A binder for this site on a methyltransferase domain-containing protein from Pseudomonadota faces a mixed chemical problem. The surface is largely loops, where acidic and basic side chains lie among exposed backbone groups and nonpolar patches, and any polar group that loses its water needs a new partner.

Target sequence: MPPPEVHLKLTVPAPWITRFAALIRPGGAVLDVACGGGRHARWLVARGFALTLVDRDTDAVADLADRAEIVTADLEDGAPWPFAGRTFDAVMVTNYLHRPLFGPLVDAVAPGGVLLYQTFMLGNERFARPRNPDHLLRPGELLEAIAGRGLQVVAFQQGQQVSDSGQGQAVVQALCACRTDQPVALPPTDPPTEPSPGPPVTGSPN

Starting design, a minibinder of 76 residues: ERLLTKEEMREYADEFGEEFLEYLEYLSEDGDVRVTKEQFNELDKIFDEMWDKGAPSDSYYYPRKYVKRMKEVMNR

This is the structural model for those sequences.
């Protein structure tokens, strides 16, 4: 008997990611940190972005090996940040928190690039796992984590919402921040009713 | 050495234990979880450790080392 399959529970990208993907430079380089089964990377690869995925167990994304850079690394074992000296047009973190990475995550955002971060915060322990405060943001913590580091907050929210699985409640904090001192064009807040246009091709100024 | 009933397993799990029990059913070949109280407690600790020390990232993907440990306990 083969071992039981690890069942992937989430296949739909988080609305925070799909809403703010419009801020990523067309065809840009995207780092998906603690990527899990790759729901965001798969969505972005299909839209022409250049993906780098990192997780401590990358078996669930092995099928992406010919379309993305896959890095197997334990980000919590004290080893050096795997992407030292590299920057990305987007750095994405979803449902993952390791506070020593805040510096490396911010530093990995290229000029004009975006940080997209959503994970659980205090209050989630009333509804579901994670319950350990080491994995739960304090109110406003992502704002504190980026303060004074050259990122402009584009959008921020925190509170209780229906969980990503649709089968319960979660308490989450979400941030979109951009490495620019210029105004950022806000994407629409309404769900799109038609497919989004493809990324613009070269020559568009920001 | 008595096997727990499904009702007993629900009582021993905290109010958020449905994900744990669902995962044990997934790991069992026929969906019938056959564990003693001692095995159940050990499985619960492994599952909590997985969530507390490096829970699967975005898609709740469970690392192979925890899956292997849980299977070993279930097969005793």
């Amino acid at each position: 008997m083969p071992p039981p399959e690890v069942h992937l529970k989430l296949t739909v990208p988080a609305p925070w990611i799909t809403r703010f993907a419009a801020l990523i430079r067309p065809g840009g380089a995207v780092l998906d940190v603690a990527c899990g089964g790759g729901r965001h990377a798969r969505w972005l690869v299909a839209r022409g972005f250049a993906l780098t995925l990192v997780d401590r167990d990358t078996d669930a994304v092995a099928d992406l090996a010919d379309r993305a850079e896959i890095v197997t690394a334990d980000l919590e074992d004290g080893a050096p940040w795997p992407f030292a000296g590299r920057t990305f047009d987007a750095v994405m973190v979803t449902n993952y928190l390791h506070r020593p990475l805040f510096g490396p995550l911010v530093d990995a955002v290229a000029p004009g690039g975006v940080l997209l971060y959503q994970t659980f915060m205090l209050g989630n322990e009333r509804f579901a796992r994670p319950r350990n405060p080491d994995h739960l943001l304090r109110p406003g913590e992502l704002l504190e984590a980026i303060a004074g580091r050259g990122l402009q907050v584009v959008a921020f929210q925190q509170g209780q919402q229906v969980s990503d699985s649709g089968q319960g409640q979660a308490v989450v904090q979400a941030l979109c921040a951009c490495r620019t001192d210029q105004p950022v064009a806000l994407p629409p807040t309404d769900p799109p009713t038609e497919p989004s246009p493809g990324p613009p091709v070269t020559g568009s100024p920001n | 050495e008595r096997l727990l009933t499904k009702e007993e397993m629900r009582e021993y799990a905290d109010e958020f234990g449905e994900e744990f029990l669902e995962y044990l059913e997934y790991l069992s070949e026929d969906g019938d979880v056959r564990v003693t109280k001692e095995q159940f407690n050990e499985l619960d600790k492994i599952f909590d450790e997985m969530w507390d020390k490096g829970a699967p990232s975005d898609s709740y993907y469970y690392p192979r080392k925890y899956v292997k440990r849980m299977k070993e306990v279930m097969n005793r």

All structures here are models, and the binding effects estimated from them have not been tested experimentally. Each variant is made by mutating the parent, meaning the best binder design so far.

Problem: What happens when the binder's loop residue Ser59 is mutated to Asp?

Solution: Computed binding stays about the same, and the parent is kept. Like serine, aspartate hydrogen-bonds to the backbone of target Gly37. It adds packing against target Leu10, but binder Tyr26 loses a hydrogen bond to the backbone of target His7, so gain and loss may cancel.

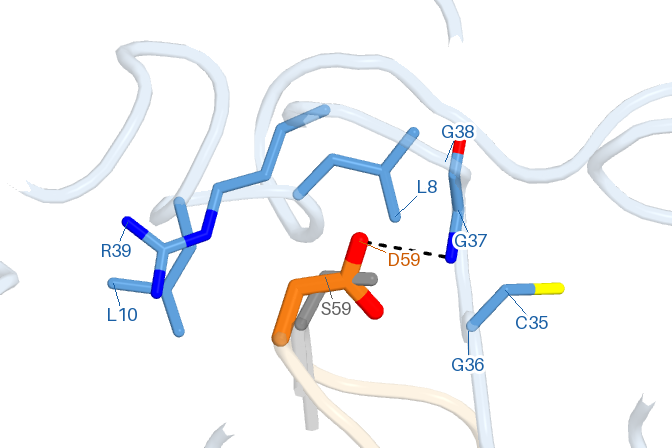
Ser59 to Asp near target Leu10, Gly37 and Arg39, with the old side chain gray, the new one orange and target residues blue. These views use one predicted model apiece and draw its polar contacts as dashes; the text follows the consensus of the predictions, so the two can differ.

Problem: Glu19 to Asp shortens an acidic side chain in helix 2. Does it matter?

Solution: Computed binding goes up, and this variant becomes the parent. Glutamate only grazes target Lys9, whereas aspartate forms a salt bridge with it, probably because the shorter chain places the charge better. Elsewhere, the backbone of binder Asp52 gains a hydrogen bond to target Asn132, and binder Ala55 meets target His135.

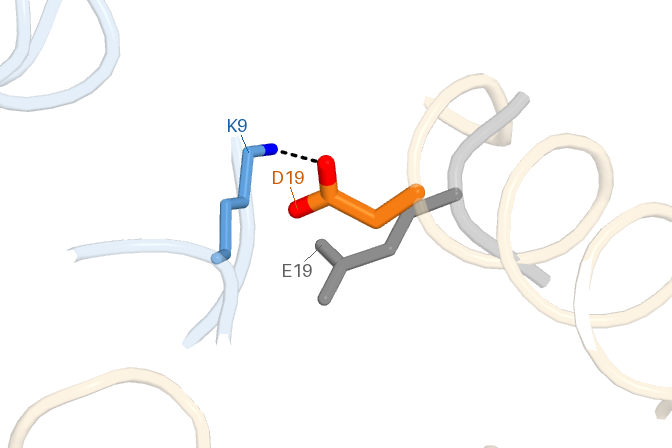
Glu19 to Asp beside target Lys9.

Problem: How does the design respond to Tyr61 to Asn, in the loop before helix 4?

Solution: The modelled interaction gets weaker, so tyrosine stays. It lies against target Val6, Leu8, Gly36, Asp57 and Ala60 and hydrogen-bonds to Asp57. Asparagine keeps the Gly36 contact and bonds to the Asp57 backbone, but losing the ring's broad packing is the likely cost in this parent.

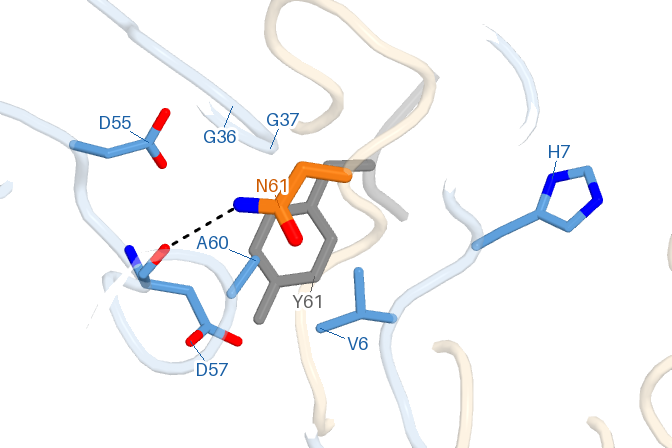
Tyr61 to Asn among target Val6, Gly36, Asp57 and Ala60.

Problem: In the same loop, what follows from Asp58 to Phe?

Solution: The variant is a far poorer predicted binder and is dropped. Aspartate makes a salt bridge with target Arg39, hydrogen-bonds to target Asn95, touches target Thr94 and pairs backbones with target Ala34. With phenylalanine, the binder cannot be placed reliably. A bulky, uncharged ring presumably suits this polar spot badly.

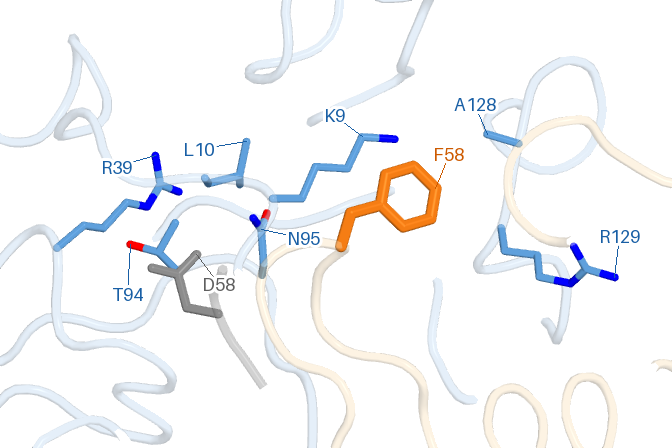
Asp58 to Phe, overlaid on the parent's pose, near target Arg39, Thr94 and Asn95.

Problem: What is the joint effect of Asp19 to Leu and Tyr26 to Lys in helix 2, with Ser59 to Pro in the loop?

Solution: Computed binding goes down sharply, and the parent stands. In the parent, Asp19 pairs with target Lys9, Tyr26 hydrogen-bonds along the target backbone from Pro4 to His7, and Ser59 bonds to the backbone of target Lys9 and Leu10. Leucine lacks the charge, lysine the ring and proline the backbone NH. Any could matter, but the variant's placement is uncertain and no single mutation can be blamed.

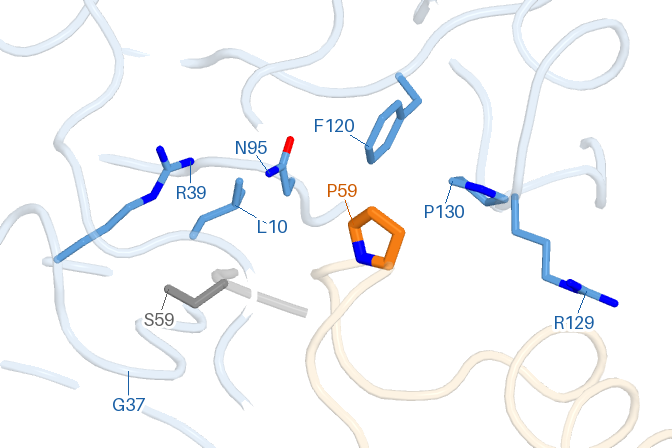
Ser59 to Pro, superimposed on the parent's pose, near target Leu10, Gly37 and Arg39.

Problem: What does Asp14 to Ser do in helix 1?

Solution: The modelled interaction is essentially unchanged, so Asp14 remains. A salt bridge with target Arg131 gives way to a hydrogen bond with target Arg129, and binder Ala55 loses touch with target His135. That salt bridge appears replaceable.

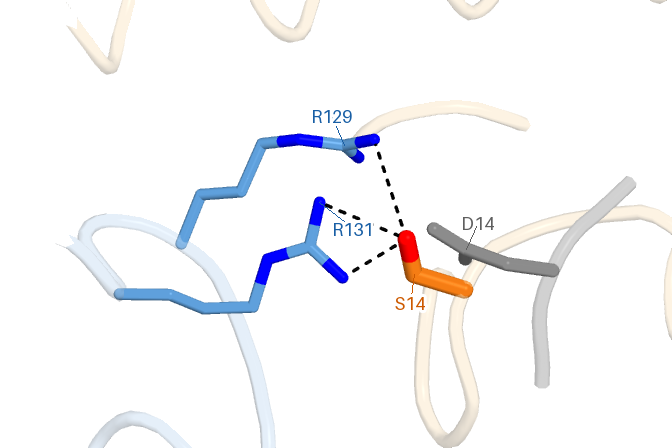
Asp14 to Ser with target Arg129 and Arg131.

Problem: How does a variant fare with Asp52 to Glu in helix 3, Tyr61 to Ala in the loop and Arg64 to His in helix 4?

Solution: It is a much poorer predicted binder and is set aside. The parent's Asp52 hydrogen-bonds to target Asn132 and His135, and its Arg64 forms salt bridges with target Asp57 and Asp59. Mostly neutral histidine may forfeit those bridges, and alanine the packing of Tyr61, but no dependable model of the complex emerges to confirm either idea.

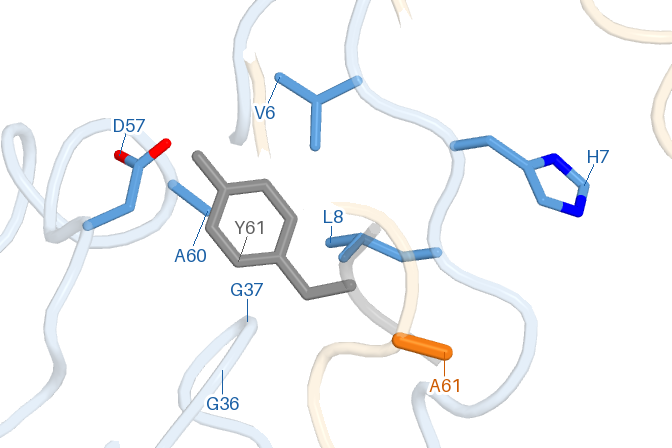
Tyr61 to Ala, placed on the parent's pose, near target Val6, Leu8 and Asp57.

Problem: Phe16 to Met in helix 1 comes with Asp52 to Ser and Tyr61 to Leu. What results?

Solution: The modelled interaction gets far weaker, and none is carried forward. The mutations remove the Phe16 ring from target Arg126 and Phe127, the Asp52 carboxylate from target Asn132, and the Tyr61 ring from its patch. How the variant docks is unclear, and the individual effects cannot be separated.

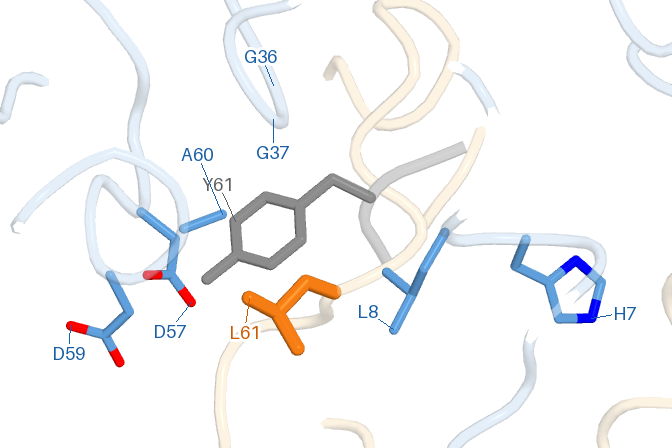
Tyr61 to Leu near target Leu8, Gly36, Asp57 and Ala60.

Problem: Just after helix 3, what comes of Ala55 to Gln?

Solution: This is a better predicted binder and the new parent. Alanine touches target His135 and bonds through its backbone to target Arg56. Glutamine keeps both contacts, rests against target Tyr96, and hydrogen-bonds to target Glu76 and the backbone of target Leu97. Its amide seems to reach polar partners that a methyl group leaves unused.

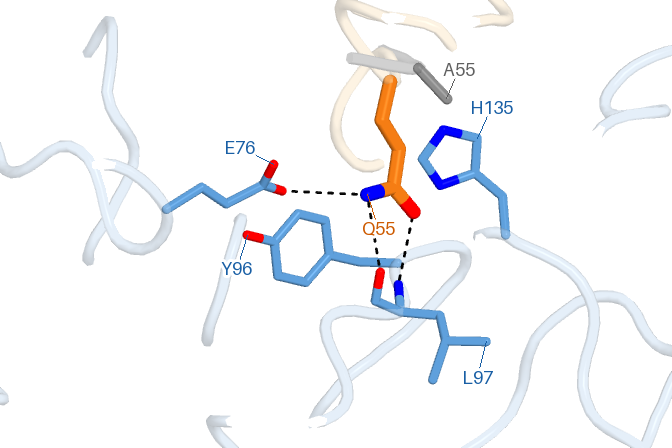
Ala55 to Gln among target Glu76, Tyr96, Leu97 and His135.

Problem: Glu18 to Trp puts a large ring on helix 2. What is the effect?

Solution: Computed binding holds roughly level, and the parent is retained. Glutamate scarcely reaches target Gln167, while tryptophan lies against target Phe127, Ala128, Ser163, Gln167 and Gly168 and bonds to the Gln169 backbone. However, binder Phe16 loses its packing, and binder Asp19 trades target Lys9 for Ala128 and Arg129. These rearrangements may offset the gain.

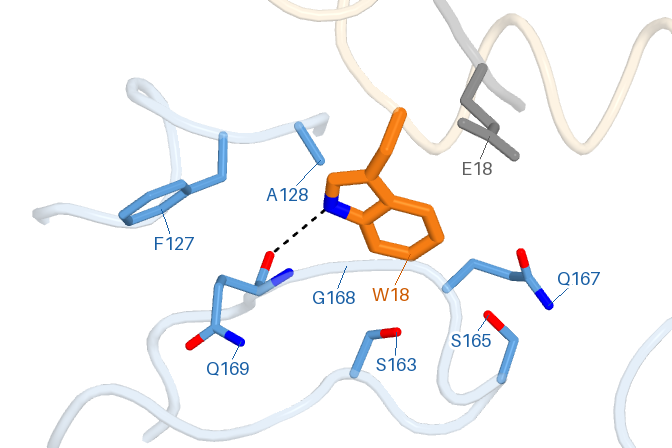
Glu18 to Trp near target Phe127, Ala128, Gln167 and Gln169.

Problem: What does the loop mutation Ser59 to Glu bring?

Solution: Computed binding goes down, so serine stays. Glutamate bonds to the backbone of target Gly38 and Arg39 instead of Leu10 and Gly37, and leaves target Leu8. Nearby, binder Gly54 loses its bond to target Arg56, and binder Tyr60 its contact with target Phe120. Since aspartate is tolerated in an earlier parent, length is a likelier cause than charge.

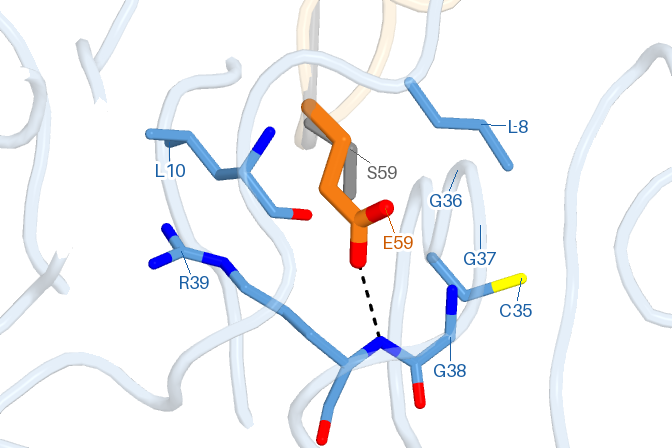
Ser59 to Glu beside target Leu10, Gly37, Gly38 and Arg39.

Problem: What happens with Glu15 to Val in helix 1, Leu27 to His in helix 2 and Tyr61 to Ile together?

Solution: The modelled interaction gets much weaker, leaving the parent in place. Positions 15 and 27, previously little involved, gain contacts with target Arg131 and Glu5 respectively. Isoleucine keeps only target Val6 and Gly36 from tyrosine's patch, and the binder also loses its Phe16 packing and Asp19 salt bridge. The losses plausibly dominate, though no mutation is isolated.

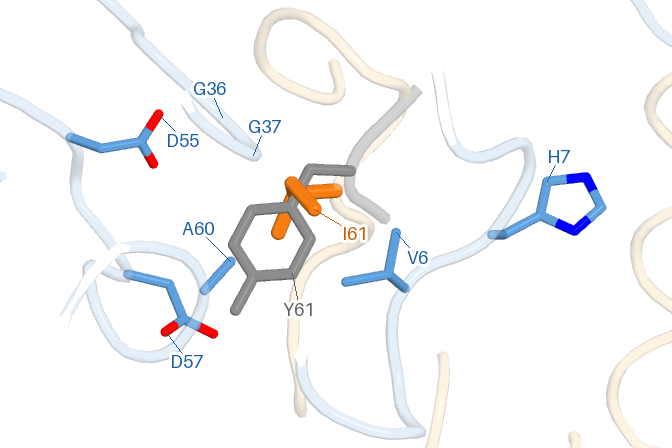
Tyr61 to Ile near target Val6, Gly36 and Asp57.

Problem: How does Glu15 to Phe fare alone?

Solution: The variant is about as good a predicted binder as the parent, which is kept. Glutamate merely brushes target Arg126, and phenylalanine finds no lasting partner, suggesting a peripheral position. Binder Tyr60 loses contact with target Phe120 at no evident cost.

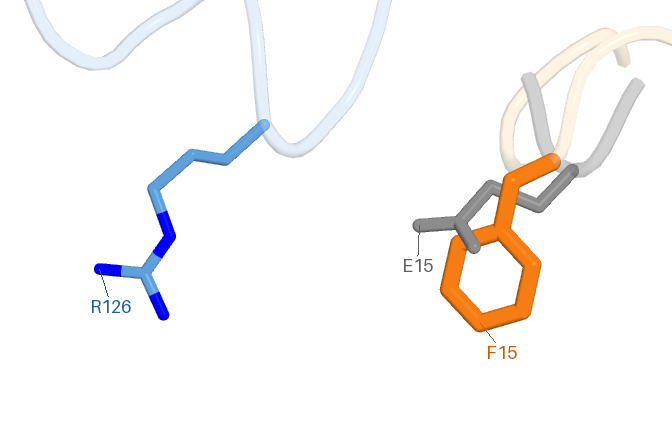
Glu15 to Phe with target Arg126.

Problem: What results from combining Glu18 to Trp, Tyr61 to Asn and Arg64 to Lys?

Solution: The modelled interaction gets stronger, and all three pass into the new parent. The binder shifts on the target. Trp18 covers the same patch as when introduced alone, now also packing against target Gln169 and pairing backbones with target Phe127. Asn61 gives up most of tyrosine's packing but hydrogen-bonds to target Asp55 and the Asp57 backbone, while Lys64 preserves the salt bridges to target Asp57 and Asp59. The binder's Phe16 packing and its Asp19 bridge to target Lys9 are again lost.

Alone, Trp18 is neutral and Asn61 is unfavorable in an earlier parent, while Lys64 is never tried singly. The mutations may cooperate through the shifted pose, but the credit belongs to the set.

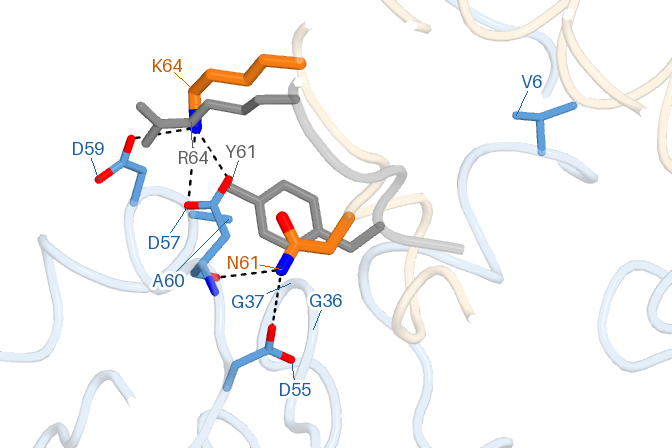
Tyr61 to Asn and Arg64 to Lys near target Gly36, Asp55, Asp57 and Asp59.

Problem: Back in the loop, what does Gln55 to Tyr do?

Solution: It gives a poorer predicted binder, so glutamine is kept. Tyrosine sits against target Tyr96, Pro130 and His135 and bonds through its backbone to target Arg56, but lacks glutamine's hydrogen bonds to target Glu76 and Leu97. Alanine lacks them too, which suggests that they matter more than bulk.

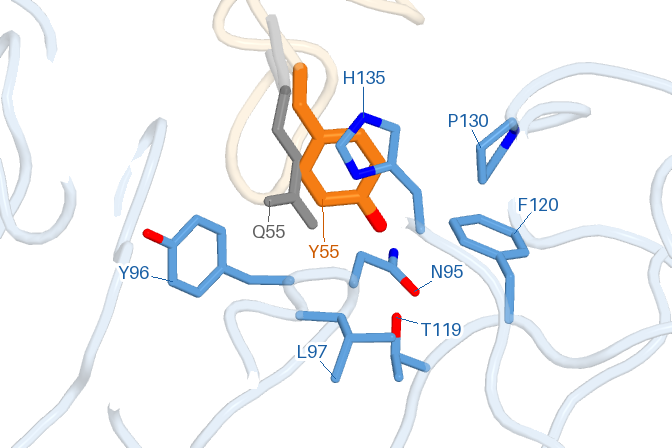
Gln55 to Tyr among target Tyr96, Leu97, Pro130 and His135.

The best design overall carries Glu18 to Trp, Glu19 to Asp, Ala55 to Gln, Tyr61 to Asn and Arg64 to Lys. It is a far better predicted binder than the start, with a confidently modelled interface.

Final sequence: ERLLTKEEMREYADEFGWDFLEYLEYLSEDGDVRVTKEQFNELDKIFDEMWDKGQPSDSYNYPKKYVKRMKEVMNR

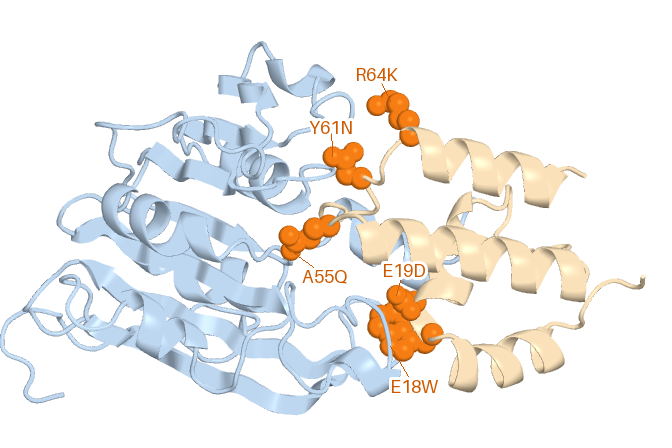
The whole final complex, with the target pale blue, the binder pale orange and side chains that differ from the start as orange spheres.

The predictions favor a binder whose loop matches the target's polar groups: an amide at 55 for target Glu76 and the Leu97 backbone, aspartate at 58 for target Arg39 and Asn95, and a short side chain at 59. A positive charge at 64 meets target Asp57 and Asp59. Position 61 favors tyrosine's broad packing, unless asparagine arrives together with Trp18 and Lys64.

In that arrangement, Trp18 lies between the target segments around Phe127 and Gln167. Binder Asp19, Asp44 and Asp48 pair with target Arg129, against which binder Phe47 and Trp51 also pack. Binder Glu22 pairs with target Lys9, and binder Tyr26 and Tyr60 cover target Val6 and Leu10.

The predictions disfavor aromatic replacements at 55 and 58, glutamate at 59, and most combinations that replace several established contacts at once. They also caution against judging a mutation only in isolation, since its modelled value can change with its companions.